# Fitting a minibinder to adenylate kinase

A surface that mixes charged side chains with hydrophobic patches poses a chemical problem: a binder must cover the greasy parts while repaying the polar groups for any water it displaces. Here that surface belonged to a bacterial adenylate kinase, and the binder was a helical protein of 68 residues. All structures and outcomes below were computed, and none was measured.

Target sequence: MFISSFLALATILVPPLHAGEKKQETRVLIMLGPPGAGKGTQAAVVRDTLQIPHISTGDLLRENRKQGTELGKKAQAFMDKGQLVPDNLILDMLFARVSQEDCQKGYILDGFPRTLAQAKAYDERLGKSSKVIAINLDIADEEIIDRLTNRMVCSSCSTPYHRIHFPPKKEMTCDSCEGTLVQRADDTEKVVRNRLDVYHQQTEPLISYYESQKTLQTVVCNQSKDKITKEILSILRQSY

Starting binder: VEELVRLLEKAYRALAKDPDEGREEAYRAVARVEDALEESGDDDEDVEQLKELIKSFYEYLQEFDDDD

In silico complex, binder last:
Amino acid sequence: MFISSFLALATILVPPLHAGEKKQETRVLIMLGPPGAGKGTQAAVVRDTLQIPHISTGDLLRENRKQGTELGKKAQAFMDKGQLVPDNLILDMLFARVSQEDCQKGYILDGFPRTLAQAKAYDERLGKSSKVIAINLDIADEEIIDRLTNRMVCSSCSTPYHRIHFPPKKEMTCDSCEGTLVQRADDTEKVVRNRLDVYHQQTEPLISYYESQKTLQTVVCNQSKDKITKEILSILRQSY
Amino acid sequence: VEELVRLLEKAYRALAKDPDEGREEAYRAVARVEDALEESGDDDEDVEQLKELIKSFYEYLQEFDDDD
């Protein structure tokens, strides 16, 4: 009588290194808002306050291309052909970056996701060990247009000015270095309106997406930068 | 229309080579192309293709925006 016990060789995938020791979630702050809303300004302050990395896909593209990584070479090949870099390459760069040790407590995404497709693909790859908080910087288009079309910057030292609210002492001359003040090419009304149109078509739908996930918090930006920062930090403390 | 497409292609190559400096040139180029298109008032198939390229270019440029 042969009794064959089938020894199931269970290929048990060992849980991640933090299994059983830590319950800490990786916190992901996503900055949403139109061009000129101050996303980068607020992200920099949150980065410095919470000591978590500020990550932009533009910087990821630049760094990978400069370093000549496999992903950077693939991205460069698309750019050399005059083609958009595919979302899967951007996501591969992003996850290669955020899997590093300095991102384990959390990180800030600025300029990504920009589309609903990107947001869904990001969430699919992110998994359950991360908590997403999306901060929507709410500001009217006309206020963005006023901010950007009246902005001037020193061509030498980049010091910013506003034609009405923070003018230079001498016309078109930097107070700090006497360099010439210029309007950035992306701050002209036609360009700003086009950038806003792209935002409304592709990025604004993310507000409803993150609201449906119950991860959206809106900050009205008709107040000082310091008050906006305090509100963002308060939201982050409460979301624990 | 071909002429305007070449202007956008030149701007795209400048962006690929040096995103930090090429970004300014790219926004300048796309605005010039839009102005020329508006002045022509054309509505044929070539114009529609150029409008889609302009839209795609603005979408691409946002990846290099410095977020303000």

Each mutant was built on the working design, the best binder so far, and compared with it.

## 1. K17Q, F64I and D66Q

Binder Lys17 grazed target Arg65, Phe64 lay against target Leu61 and Met79, and Asp66 formed a salt bridge with target Arg184. Against the working design, this mutant lost heavily on predicted affinity. No reliable bound arrangement emerged, so the loss could not be traced to any contact or single change.

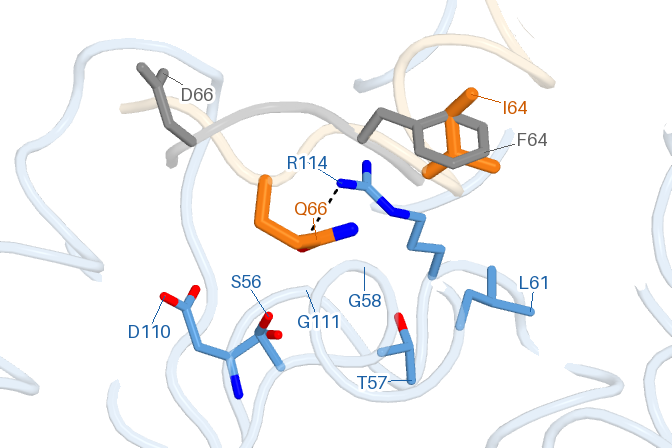
D66Q and F64I near target Leu61, Asp110 and Arg114, with old side chains gray, new ones orange and target residues blue. Only one of the repeated predictions is pictured each time, with dashes for its possible hydrogen bonds; the discussion ignores those that don't recur across predictions.

## 2. E34Q and D65S

Binder Glu34 touched target Lys190 and hydrogen-bonded to Asn194. Asp65, in the binder's tail, paired with target Arg195 but sat near the like charge of Asp186. Modelled binding rose, and both changes were kept.

Gln34 preserved the old contacts, while Ser65 found no lasting partner. Relief of repulsion may have outweighed the lost salt bridge, although neither change was tested alone.

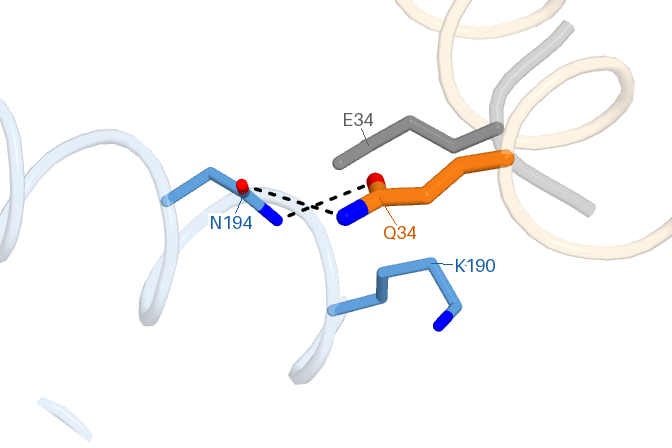
E34Q beside target Lys190 and Asn194.

## 3. Q62Y

Gln62, on the binder's third helix, rested against target Val198. The change improved predicted binding and joined the working design.

Tyr62 spread across target Arg114, Val198, Tyr199 and Gln202, hydrogen-bonded to Thr203, and bonded through its backbone to Arg114. Tyrosine probably suited this mixed surface because it offers both a broad ring and a polar tip.

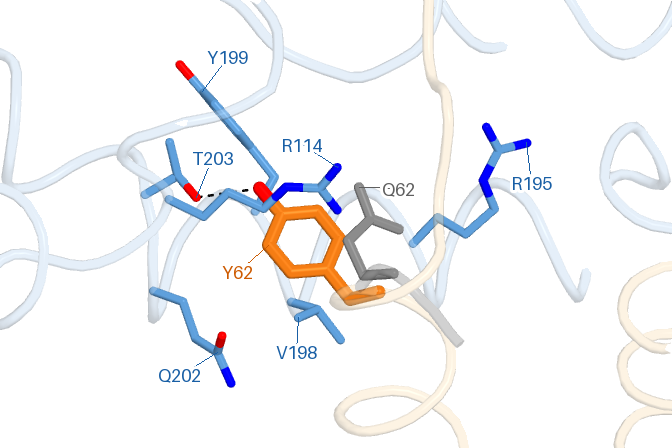
Q62Y among target Arg114, Val198, Tyr199, Gln202 and Thr203.

## 4. Y27N and Y58K

Tyr27, on the binder's second helix, covered target Ala185, Asp186, Val191 and Arg195. Tyr58, on the third, covered target Val191 and Asn194. This mutant fell far behind on computed affinity.

Asn27 reached only Val191, and Lys58 hydrogen-bonded to Asn194 but left Val191. Stripping both rings from one patch likely cost hydrophobic burial, in unknown shares.

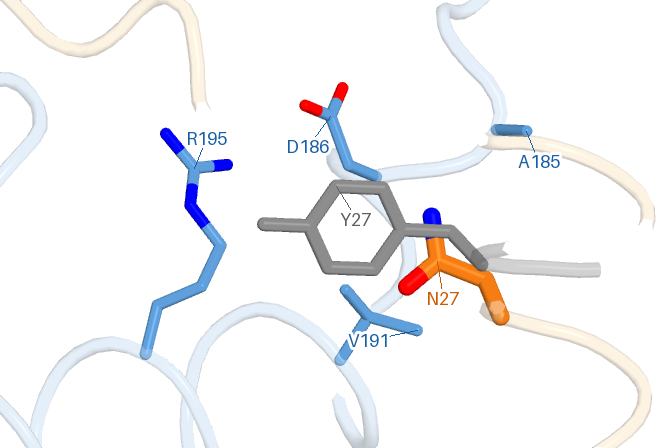
Y27N beside target Ala185, Asp186, Val191 and Arg195.

## 5. Y58V

Here binder Tyr58, the neighbor of target Val191 and Asn194, was changed alone. Predicted binding dropped sharply.

Val58 still touched Asn194 but no longer met Val191. Hydrophobic character was apparently not enough without the reach of a large side chain.

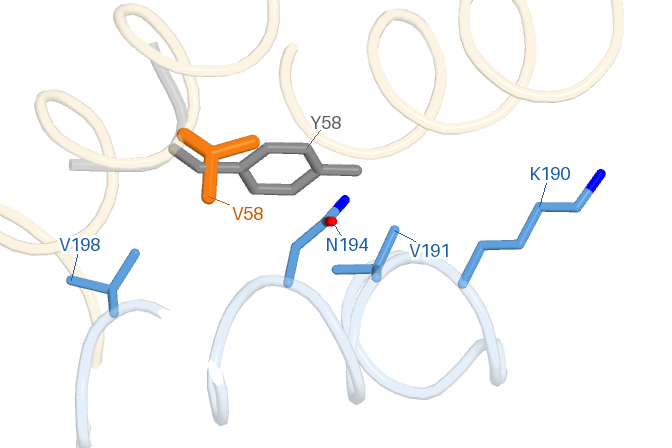
Y58V near target Lys190, Val191, Asn194 and Val198.

## 6. E59K and E63K

On the binder's third helix, Glu59 leaned on target Val198 and Glu63 on target Leu84. The paired charge reversals reduced modelled binding.

Both lysines kept those contacts, and Lys59 added a hydrogen bond to target Gln201, so the local contacts did not explain the loss. Extra positive charge near an arginine-rich site was one possible cause.

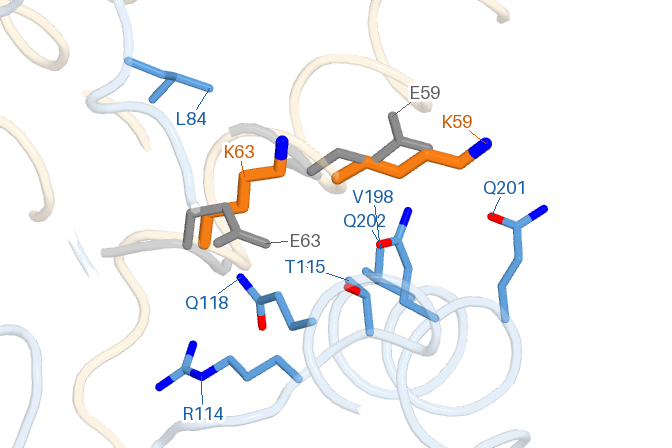
E59K and E63K near target Leu84, Arg114, Val198 and Gln201.

## 7. Y60V and Y62D

Binder Tyr60 lay along the target loop of Gly82, Gln83 and Leu84, while Tyr62 spanned the surface from target Arg114 to Thr203. The mutant trailed the working design on predicted affinity.

Val60 retained only Leu84, and Asp62 traded all the ring's contacts for a salt bridge with target Arg195. The new charge pair seemingly could not repay the combined loss of coverage.

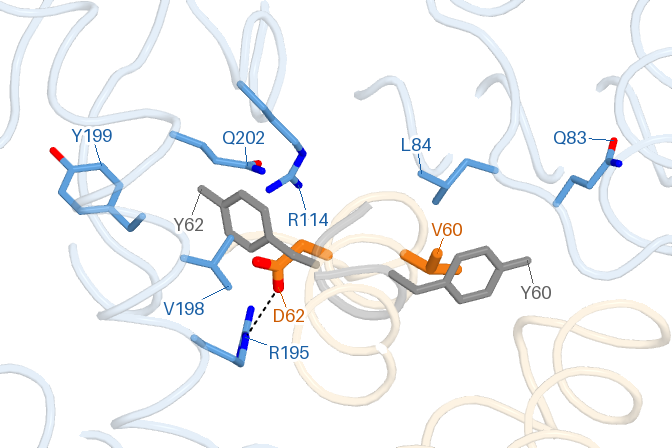
Y62D and Y60V near target Gln83, Leu84, Arg114 and Arg195.

## 8. K17F, E38K and Y58F

Binder Lys17 brushed target Arg65, Glu38 paired with target Lys190, and Tyr58 sat against target Val191 and Asn194. Computed binding fell steeply.

Phe17 remained marginal and Phe58 kept the tyrosine's contacts, but Lys38 replaced attraction to Lys190 with repulsion. That reversal was the most visible suspect, though a role for either phenylalanine, including the missing hydroxyl at 58, could not be excluded.

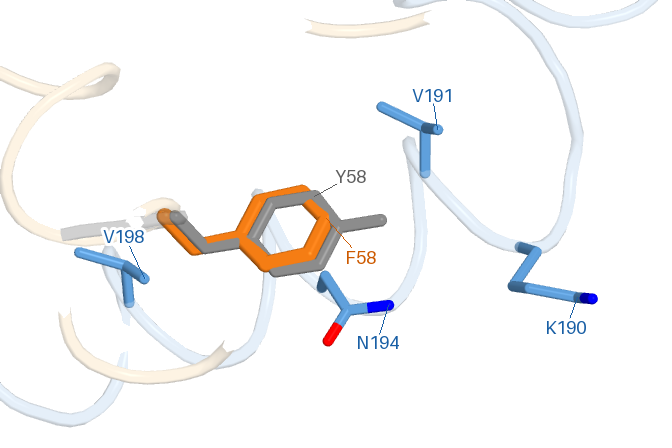
Y58F near target Lys190, Val191, Asn194 and Val198.

## 9. A31V

Ala31, on the binder's second helix, only skimmed target Lys190 and Val191. The change did essentially nothing to predicted binding and was not kept.

Val31 made similarly faint contact with target Thr188 and Val191, so its added bulk probably buried little.

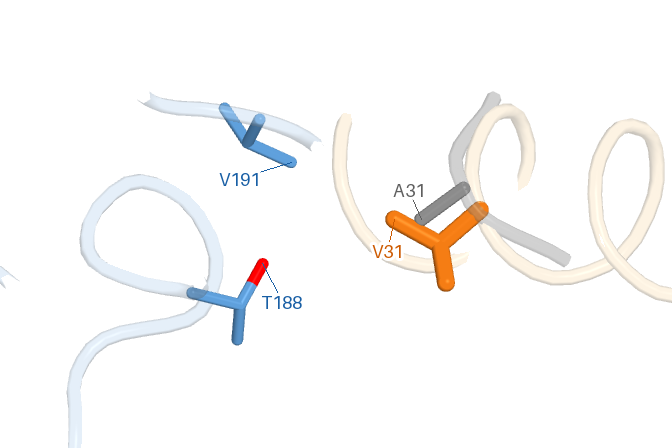
A31V beside target Thr188 and Val191.

## 10. R23K, A31E and E63Q

Binder Arg23 paired with target Asp186 but lay near the like charge of Arg184. Ala31 skimmed target Lys190 and Val191, and Glu63 touched target Leu84. This mutant won on modelled affinity and became the working design.

Lys23 lost the salt bridge and sat near another positive residue, target Arg62. Glu31 met target Thr188 and Val191, hydrogen-bonding to the threonine. Gln63 kept Leu84 and bonded to the backbone of target Val85. The new hydrogen bonds may have helped, but credit belonged to the changes jointly.

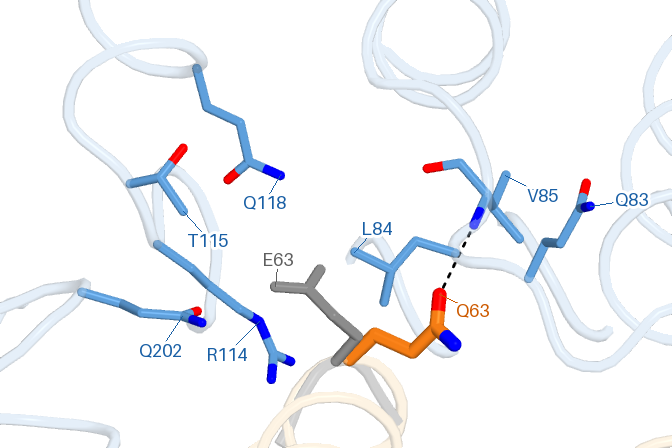
E63Q near target Gln83, Leu84, Val85 and Arg114.

## 11. A16I and D20V

Ala16, on the binder's first helix, hydrogen-bonded through its backbone to target Arg65 and Gln76. Binder Asp20 formed a salt bridge with target Arg62. Predicted binding dropped.

Ile16 lay against target Met79 and Asp80 without the backbone bonds, and Val20 touched Arg62 but could not pair with its charge. Nonpolar contact was probably a poor substitute for these polar links.

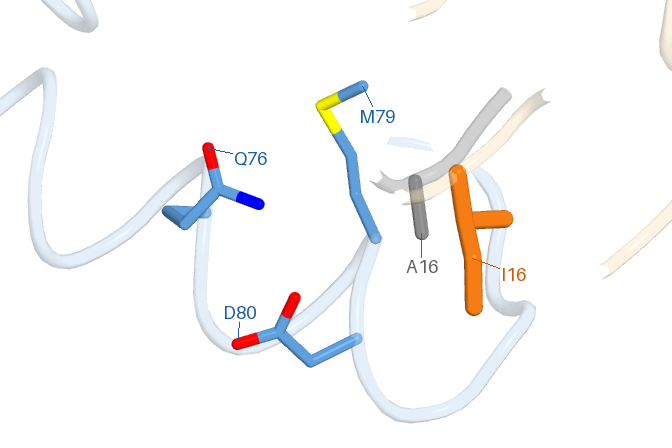
A16I beside target Gln76, Met79 and Asp80.

## 12. E52A and E59Q

Binder Glu52 had no stable partner on the target, and Glu59 rested on target Val198. Computed binding was practically unaffected, and the working design stood.

Ala52 stayed out of contact, while Gln59 kept Val198 and hydrogen-bonded to target Gln201. Such a bond may merely replace one made with water.

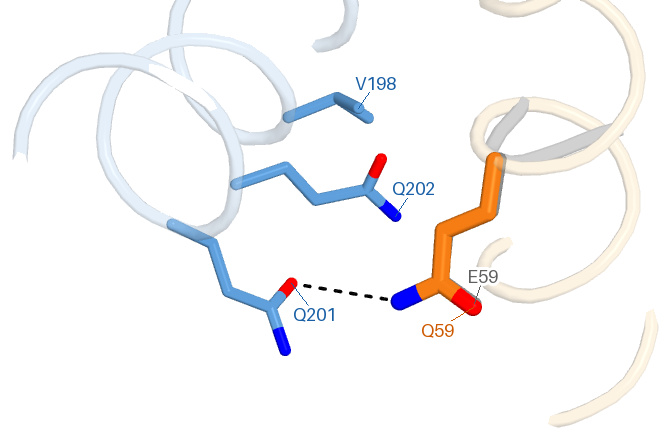
E59Q beside target Val198, Gln201 and Gln202.

## 13. E31A and E59L

Binder Glu31 touched target Val191 and hydrogen-bonded to Thr188, and Glu59 contacted target Val198. The mutant tied on predicted affinity and was set aside.

Ala31 gave up the hydrogen bond, and Leu59 shifted to target Gln202. Unless the two effects cancelled, Glu31 had contributed little to the gain in mutant 10.

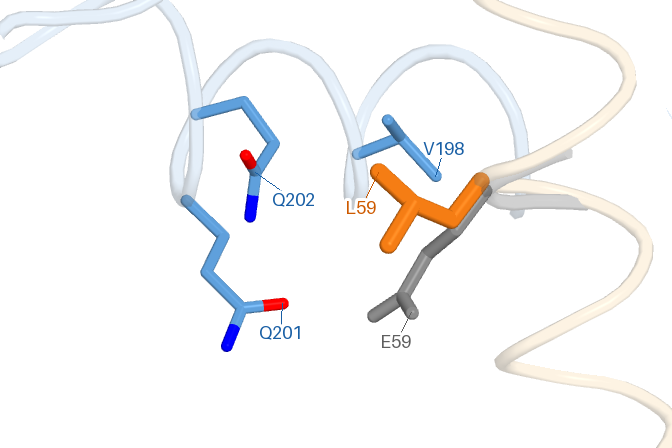
E59L beside target Val198, Gln201 and Gln202.

## 14. V30L, D35N and E59Q

Binder Val30 made no lasting target contact, Asp35 paired with target Lys190, and Glu59 lay against target Val198. Modelled binding held steady, and nothing was carried forward.

Leu30 remained uninvolved, Gln59 again bonded to target Gln201, and Asn35 only brushed Lys190. This salt bridge seemed dispensable, perhaps because binder Glu38 still served the same lysine.

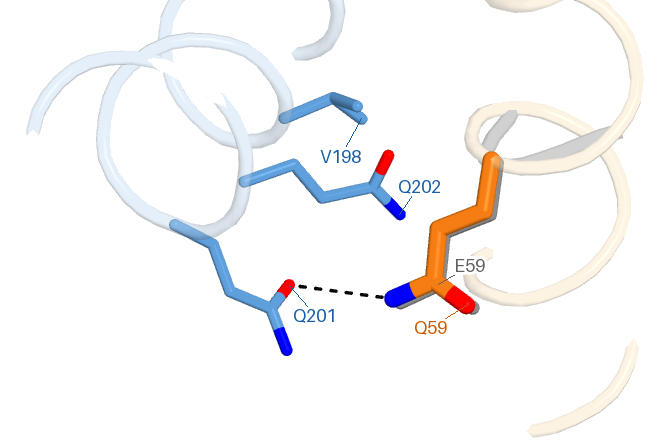
E59Q near target Val198, Gln201 and Gln202.

## 15. D20E

Asp20, on the binder's second helix, lay against target Arg62 and paired with its charge. Lengthening it left predicted binding about the same, and the aspartate stayed.

Glu20 preserved both interactions, suggesting that the flexible arginine accepted either acid.

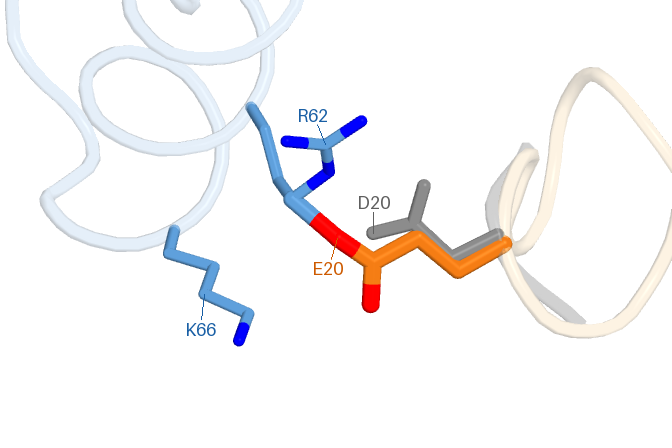
D20E beside target Arg62 and Lys66.

## 16. A16R and S56L

The backbone of binder Ala16 bonded to target Arg65 and Gln76, whereas Ser56 had no steady partner. This mutant lost on computed affinity.

Leu56 also lacked a partner. Arg16 touched target Gly82 and hydrogen-bonded to the backbone of Asp80, but the original backbone bonds vanished, as with isoleucine. Bulk here may have hindered close approach, although position 16 was never changed alone.

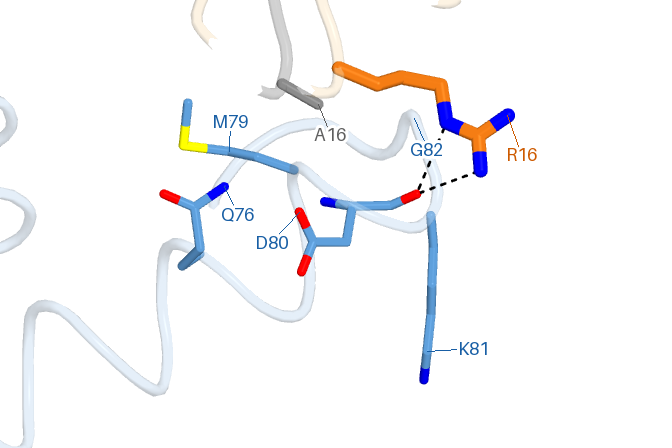
A16R near target Gln76, Met79, Asp80 and Gly82.

## What the predictions favor

The best design was mutant 10, carrying R23K, A31E, E34Q, Q62Y, E63Q and D65S. It had a confidently modelled interface and was predicted to bind far better than the start.

Final binder: VEELVRLLEKAYRALAKDPDEGKEEAYRAVERVQDALEESGDDDEDVEQLKELIKSFYEYLYQFSDDD

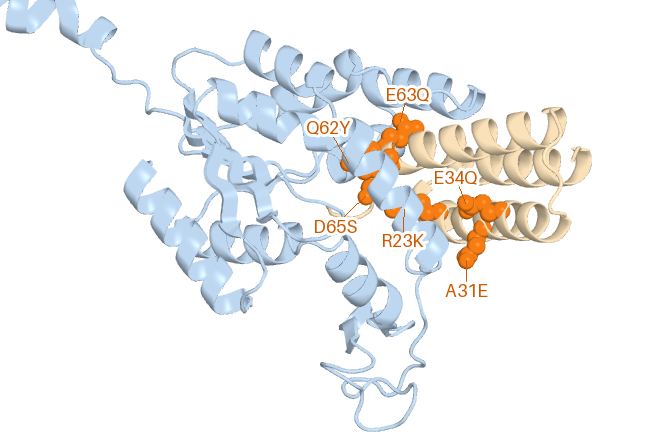
The final complex, with the target pale blue, the binder pale orange and side chains that differ from the start as orange spheres.

The predictions favor broad aromatic side chains on this target. Single changes supported binder Tyr62, between target Arg114 and Val198, and Tyr58, against target Val191 and Asn194. Combined changes suggested also keeping Tyr27 over target Val191 and Arg195, and Tyr60 along the target's Leu84 loop.

Around these rings, more tentatively, the models favor a small residue at binder position 16, an acid at 20 facing target Arg62, and an acid at 38 facing target Lys190. Neutral polar residues at 34, 63 and 65 accompanied gains, while positions 31 and 59 tolerated several side chains. The changes to avoid are those that shrink the tyrosines, crowd position 16, or turn interface acids into lysines near the target's positive charges.